# Mutating a minibinder against a bacterial DUF4365 domain-containing protein

A valine on a loop of the target, a bacterial DUF4365 domain-containing protein, sat among side chains from two helices of a 67-residue minibinder. All structures and outcomes here were computed, and none was measured at the bench.

Target sequence: MAQRHLISIDAKFKKPSKQIDKKYSSDYDFYIENNKKIIKVEIKASRAINTKIRGGLETKALSFDSGEPYWMNFQQIKLGIANVFIFVGVWVDKIIYWVLTNKEVKQCPIRSHQHRGGIEYQIGITGKNISDFQKFLVEPAELVEIIKSKIK

Starting binder: HIMTRNEAETELFILLFYLMQKHGITISVKDRIRVVDDVADQYMANPGIDDEAVTEELLRRAYEASQ

In silico complex, binder last:
């Protein structure tokens, strides 16, 4: 479903295959063509959930400006394949996009885990640290051009 | 490799935002929550449902809520 959303935003997001990348093994979500090269794109989505309230969707769902405490956790971040990450923050009334290169992800205050496939990273965004990610905000119409500018 | 309820809800909110924009639908935040919750119930009860069927059901419920 997140893949359908990105393709709808810009048709330049293309599905990878072994035809375009002989080593492709389902380890990134999209590619973008740039100057006869490909940029490998991974997408992660997380919903802003009130962490202090138990219950179903009607209880935990938050509007962007509610002022309630929330946590968005972006897990299973693997830096060895994708060149760039799109993190999608989901409120009931707003969608936010952050674009980070694999180098920029490493520079964030993030947690890492050793896993069989290598080191796996996590990024947690709360109301307290969301301003630290402001420089990575991208409007959906600008996603492809910003990604190209970050990956020269 | 089973999608969790939370993952399904997140994906359905994203899809709902797209459908509302594409079709010019406006519904309240409360109705968005209800629509997503109801379609998530159906998806979790029948994980074999295909994406086009989920999209059509979400759109149908969004139109209903907009009336």

That valine was target V92. Binder helix 1 ran past it and reached target R47, V90, I95 and the N-terminus, while helix 2 lay against target L57 and helix 3 met target R4. Each round mutated the template, meaning the best design so far.

## Round 1: R32→Y

Swapping in R32→Y left predicted binding about the same. On helix 2, the arginine had only grazed target V92 and D93, and the tyrosine grazed V92. Elsewhere, binder T10 and Y18 gained hydrogen bonds while some helix 1 packing was lost, changes that may have offset each other. The template kept R32.

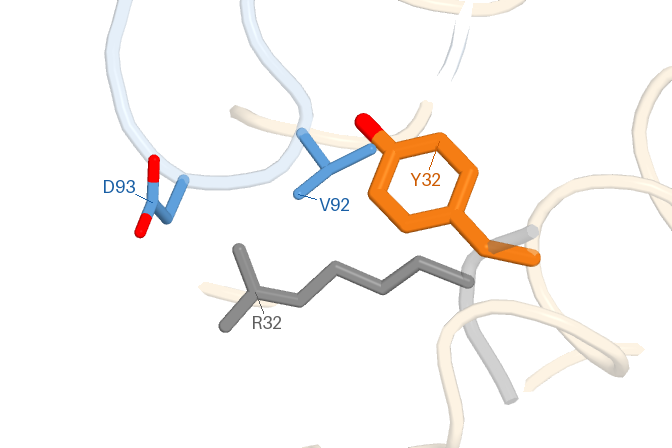
R32→Y beside target V92 and D93, with the old side chain gray, the new one orange and target residues blue. Throughout, dashed lines are the polar contacts of just the one model drawn; the description keeps to bonds found in a majority of the models.

## Round 2: F17→M

Following F17→M, the target was predicted to be bound better than by the template. Both side chains reached from helix 1 to target V92, D93, K94 and I95, so the contacts alone did not explain the gain. Flexible methionine may have followed this turn more comfortably than a rigid ring. M17 was carried forward.

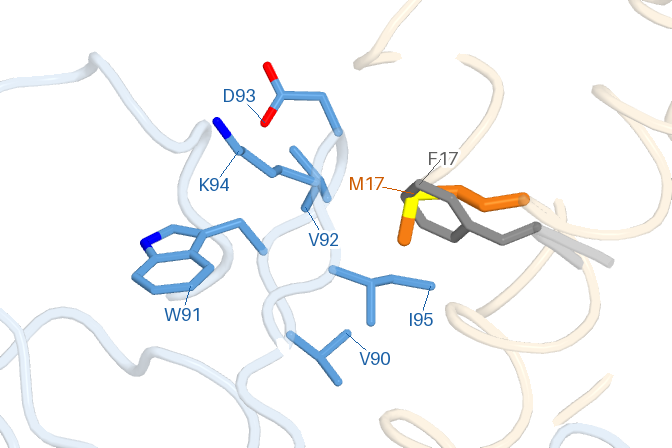
F17→M against the target stretch from V90 to I95.

## Round 3: N6→H/V54→A

Against the template, N6→H/V54→A likely tied on modelled binding. On helix 1, histidine kept the asparagine's hydrogen bond to target R47 and added packing against R47 and I49. Position 54, on helix 3, just brushed target M1 with either side chain. The extra contact brought no net benefit, and neither mutation was kept.

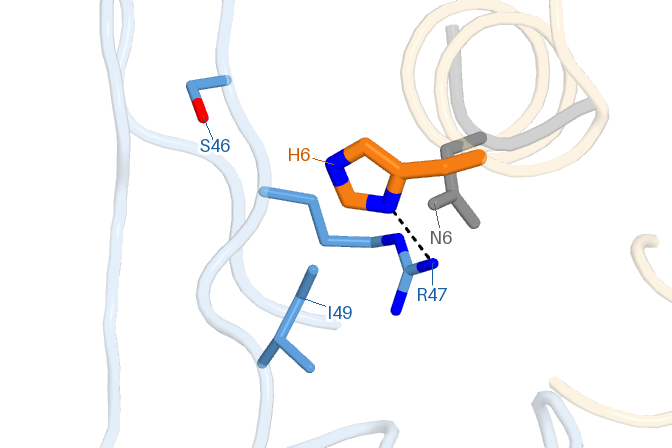
N6→H near target S46, R47 and I49.

## Round 4: K30→R

Swapping in K30→R made for a weaker predicted binder. The helix 2 lysine had no lasting target contact, whereas arginine formed a salt bridge with target E58. That did not account for the loss, but it showed that an attractive new charge pair need not improve a design. K30 stayed.

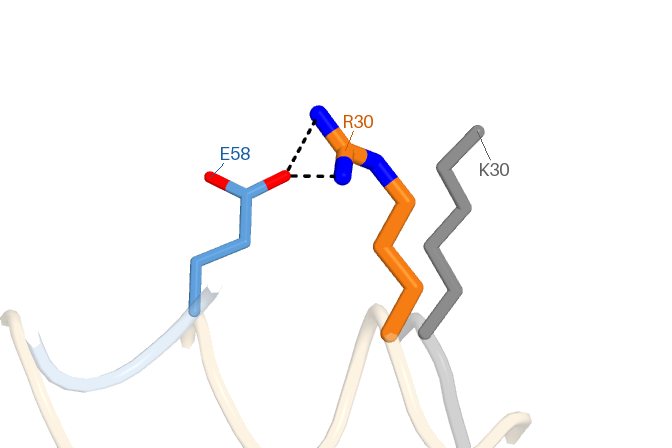
K30→R beside target E58.

## Round 5: R32→L

Following R32→L, predicted binding was far worse. In this template, R32 donated a hydrogen bond to the backbone of target V92, which a leucine side chain cannot do, and the mutant could not be placed reliably. Tyrosine had been tolerated in round 1, but that template lacked the bond, so the arginine's value may have depended on its surroundings. R32 was retained.

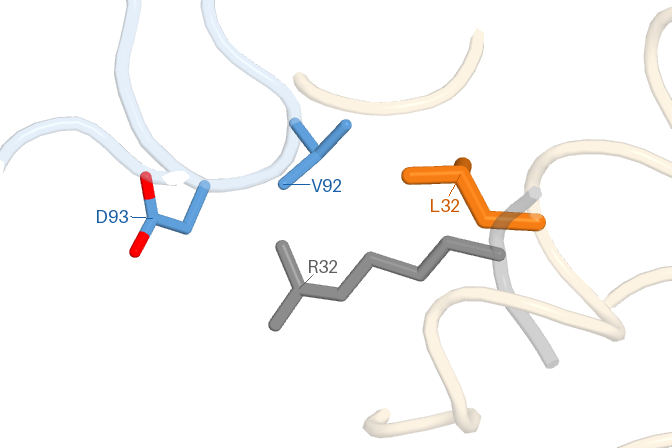
R32→L near target V92 and D93.

## Round 6: N6→Y/M17→V/D51→Q

Against the template, N6→Y/M17→V/D51→Q lost heavily on predicted binding. Y6 traded the original hydrogen bond for bonds to target S46 and the R47 backbone, and leaned on R47 and I49. The short V17, however, kept only target I95 of methionine's partners, and neutral Q51 on helix 3 gave up a salt bridge with target R4. Binder R32 also lost its backbone hydrogen bond. The blame could not be divided, and all three were dropped.

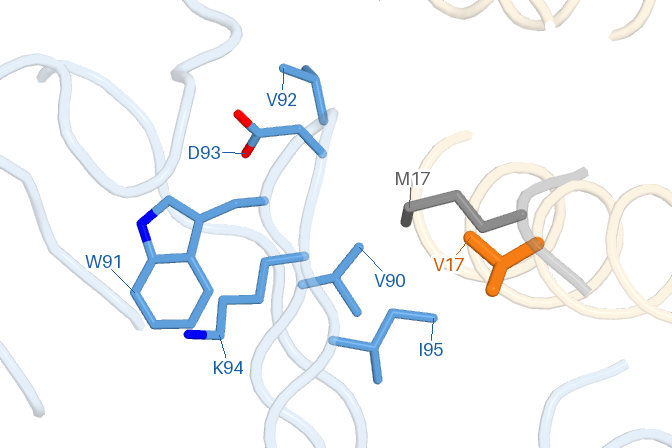
M17→V against the target stretch from V90 to I95.

## Round 7: D37→V

Swapping in D37→V left a much weaker predicted binder. The helix 2 aspartate had rested on target L57, close to the like charge of target E58. Valine removed that charge but lost the L57 contact, and other packing shifted: binder F13 left target R47, and binder I33 left target A61. The aspartate's fit may have mattered more than any repulsion, and it stayed.

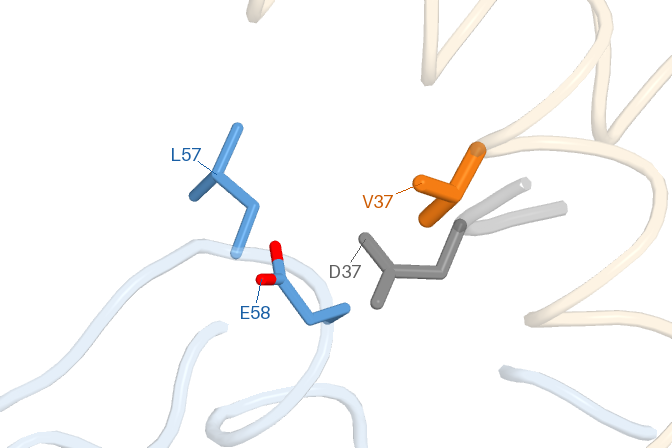
D37→V beside target L57 and E58.

## Round 8: F13→L

Following F13→L, the target was expected to be bound less well. The ring on helix 1 had spanned target R47, L57 and V92, whereas leucine touched V90 and V92. Binder V36 also lost target L57. Leucine was probably too small to bridge the two sides of the site, and F13 was kept.

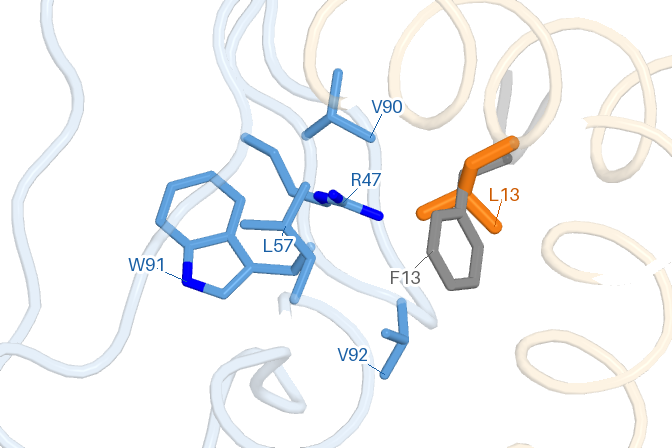
F13→L among target R47, L57, V90, W91 and V92.

## Round 9: E9→L/F13→Y/I14→M

Against the template, E9→L/F13→Y/I14→M lost by a wide margin on computed binding. On helix 1, E9 had paired with target R47 and touched L57, F13 had bridged the site, and I14 had nestled against target H5, V90 and I95. The mutant gave no trustworthy arrangement, so the lost charge, added hydroxyl and altered shape all remained suspects. The template stood.

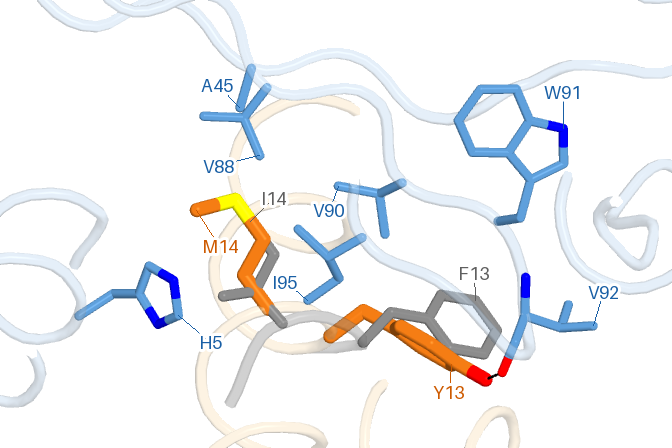
I14→M and F13→Y near target H5, V90, V92 and I95.

## Round 10: E11→K/F13→W

Swapping in E11→K/F13→W greatly weakened predicted binding. E11 on helix 1 had lain against target M1 and A2 and accepted a hydrogen bond from the A2 backbone. Lysine cannot accept that bond, and tryptophan may have crowded the space F13 filled, but the complex was too uncertain to check either idea. Both were discarded.

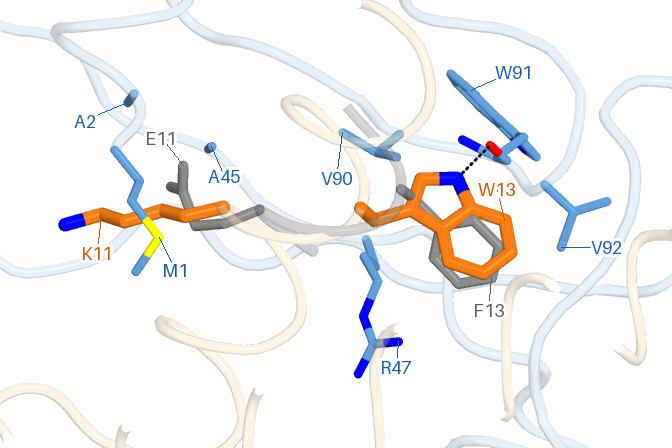
F13→W and E11→K near target M1, A2, R47 and V92.

## Round 11: E9→M/I14→N/V36→A

Following E9→M/I14→N/V36→A, modelled binding was far poorer, and the binder had no dependable position. The mutations removed the charge that paired with target R47, put a polar amide where isoleucine had met target V90 and I95, and shortened a helix 2 side chain that had touched target L57. Any of these could have hurt, and none was kept.

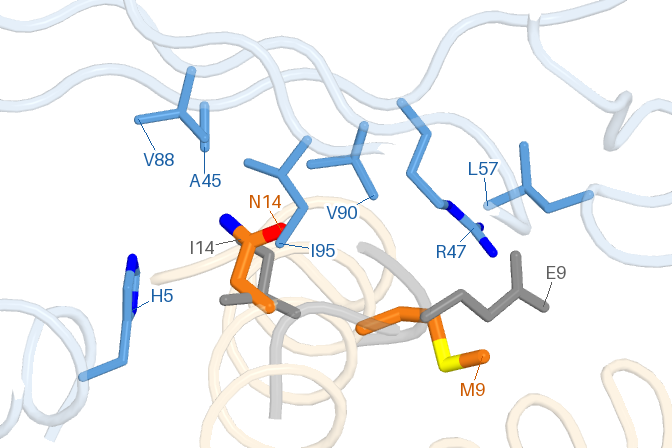
I14→N and E9→M near target H5, R47, L57, V90 and I95.

## Round 12: D37→E

Against the template, D37→E lost badly on predicted binding. Glutamate kept the charge but came off target L57 and only skimmed E58. Binder E9 and V36 also lost L57, and binder I33 lost target A61. Together with the valine result, this suggested that aspartate's particular size and shape helped seat helix 2. D37 remained.

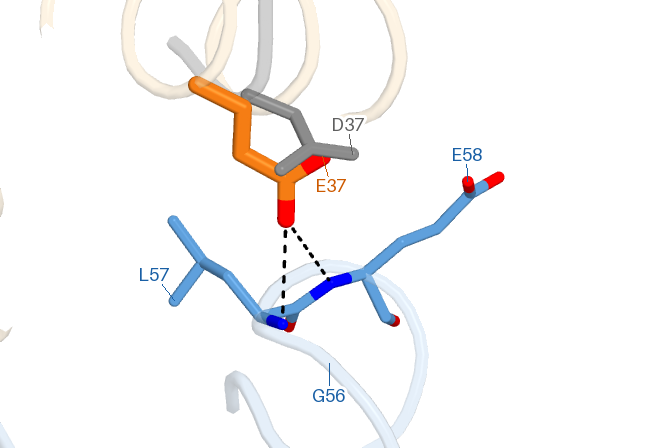
D37→E beside target G56, L57 and E58.

## Round 13: N6→H/Q42→R/D51→L

Swapping in N6→H/Q42→R/D51→L produced a much stronger predicted binder. H6 again kept the hydrogen bond to target R47 and added packing with R47 and I49. Position 42, on helix 2, had no stable target partner before or after. L51 exchanged the salt bridge with target R4 for hydrophobic contact with target M1.

Nearby, binder I14 and Y18 gained target A2 and H5 respectively, while binder E11 and L12 lost some N-terminal packing. Histidine had brought no gain alongside V54→A in round 3, but no single mutation could be credited here. All three entered the template.

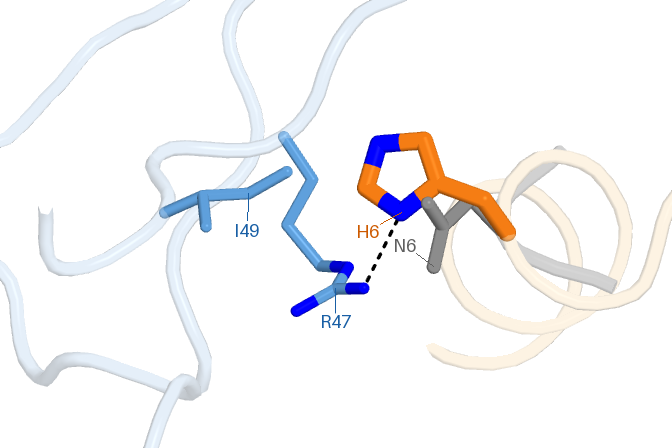
N6→H beside target R47 and I49.

## Round 14: R42→Q

Following R42→Q, the target was predicted to be bound about as well as by the template. Neither residue held a target contact, although binder E11 regained packing with target A2 and binder E52 lost a salt bridge with target R4. This reversal suggested that R42 was not needed for the previous gain. The template nonetheless kept it.

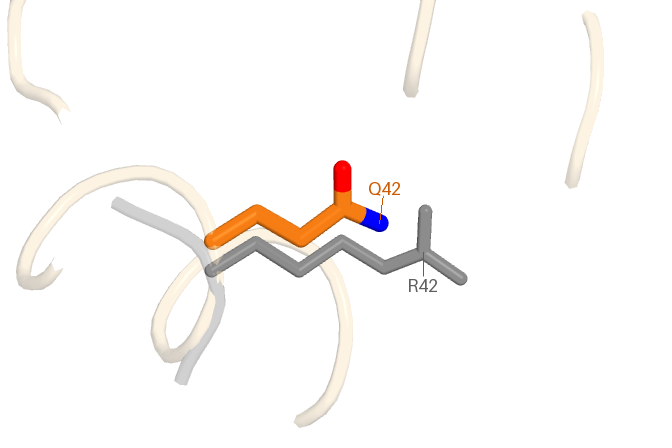
R42→Q, with no target residue near enough to be drawn.

## Round 15: E9→I/N46→D/V54→A

Against the template, E9→I/N46→D/V54→A likely tied on computed binding. Isoleucine gave up the salt bridge but lay against target R47 and L57, so packing may have substituted for charge. Binder positions 46, in a loop, and 54 had no persistent target contact either way. Binder F13 lost target R47 and binder E52 lost its bridge to target R4, with no evident net cost. The template was unchanged.

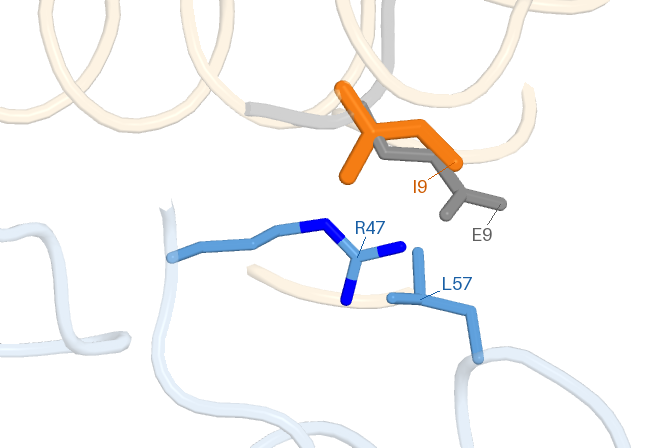
E9→I beside target R47 and L57.

## Round 16: V29→S

Swapping in V29→S left an about equally good predicted binder. The helix 2 valine had pressed against target V92, while the smaller serine only brushed target S63 and V92. Hydrophobic packing at this position therefore appeared dispensable. V29 stayed in the template.

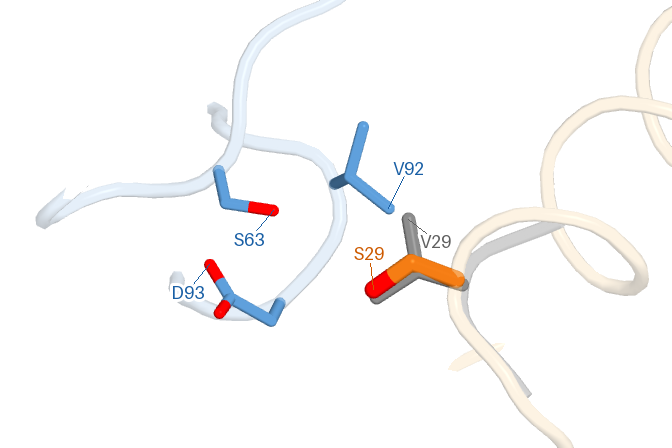
V29→S near target S63, V92 and D93.

## Round 17: R32→Y/I33→Y/L51→M

Following R32→Y/I33→Y/L51→M, predicted binding fell sharply, and no reliable complex emerged. R32 had bonded to the target V92 backbone, I33 had fitted among target L57, E58, A61 and V92, and L51 had touched target M1. Tyrosine may have been too bulky at position 33, but the other mutations could also have contributed. None was carried forward.

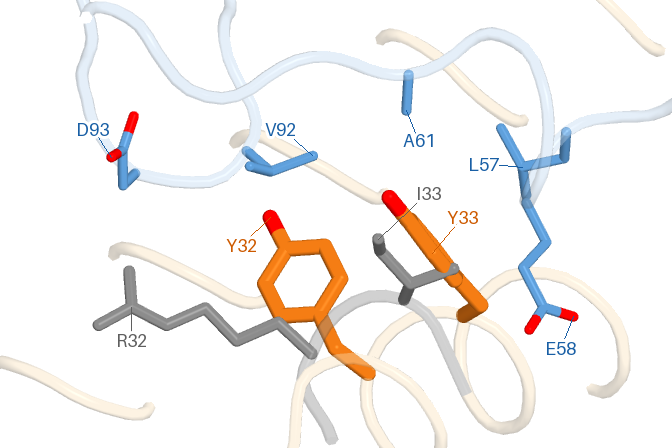
I33→Y and R32→Y near target L57, E58, A61, V92 and D93.

## Round 18: H6→N/V29→N

Against the template, H6→N/V29→N likely won on predicted binding. N6 lost the histidine's hydrogen bond and only grazed target R47 and I49. N29 preserved the contact with target V92 and added packing and a hydrogen bond to target D93. An amide suits a neighbouring carboxylate, although neither mutation was tested alone. Both were kept.

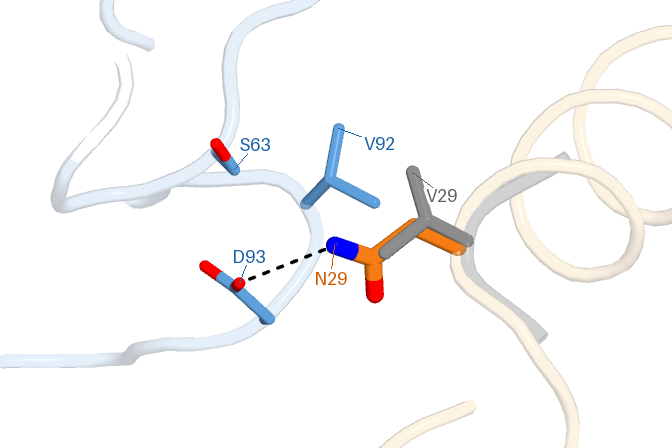
V29→N near target S63, V92 and D93.

## The resulting design: F17→M/V29→N/Q42→R/D51→L

Round 18 gave the best design overall, with a confidently modelled interface and far better predicted binding than the start. Position 6 had returned to its original asparagine.

Final binder: HIMTRNEAETELFILLMYLMQKHGITISNKDRIRVVDDVADRYMANPGIDLEAVTEELLRRAYEASQ

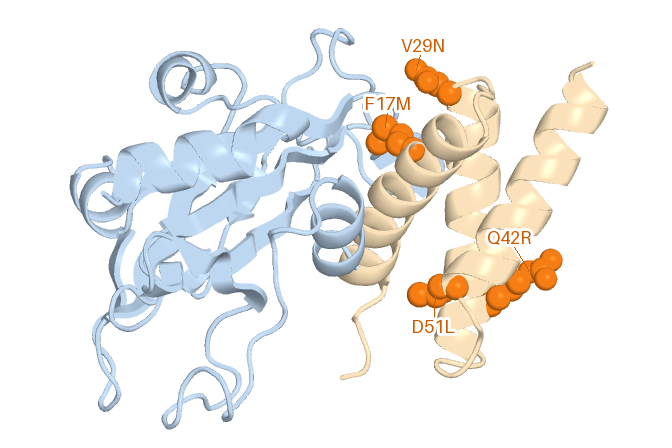
The whole final complex, with the target pale blue, the binder pale orange and side chains that differ from the start as orange spheres.

## What this target wanted from a binder

The predictions favored a hydrophobic face on helix 1: phenylalanine at 13 spanning target R47, L57 and V92, isoleucine at 14 against target V90 and I95, and methionine at 17 along target V92 to I95. Around these, binder T10 lay on the target's A45 to R47 strand, and binder E11 bonded to the target's N-terminal backbone. Binder E9 paired with target R47, though isoleucine was tolerated there in one combination.

On helix 2, they favored arginine at 32 to reach the target V92 backbone, with I33, V36 and the short D37 gathered around target L57. The best design also placed asparagine at 29 beside target D93 and, on helix 3, leucine at 51 against target M1, each introduced alongside other mutations. Binder positions 42, 46 and 54 appeared permissive.

The predictions disfavored leucine at 13 or 32, arginine at 30, and valine or glutamate at 37. Combinations that altered binder positions 11, 13, 14, 17 or 33 also fared very poorly. Overall, they favored preserving the close fit around target L57 and V92 over simply adding a salt bridge or removing a like charge.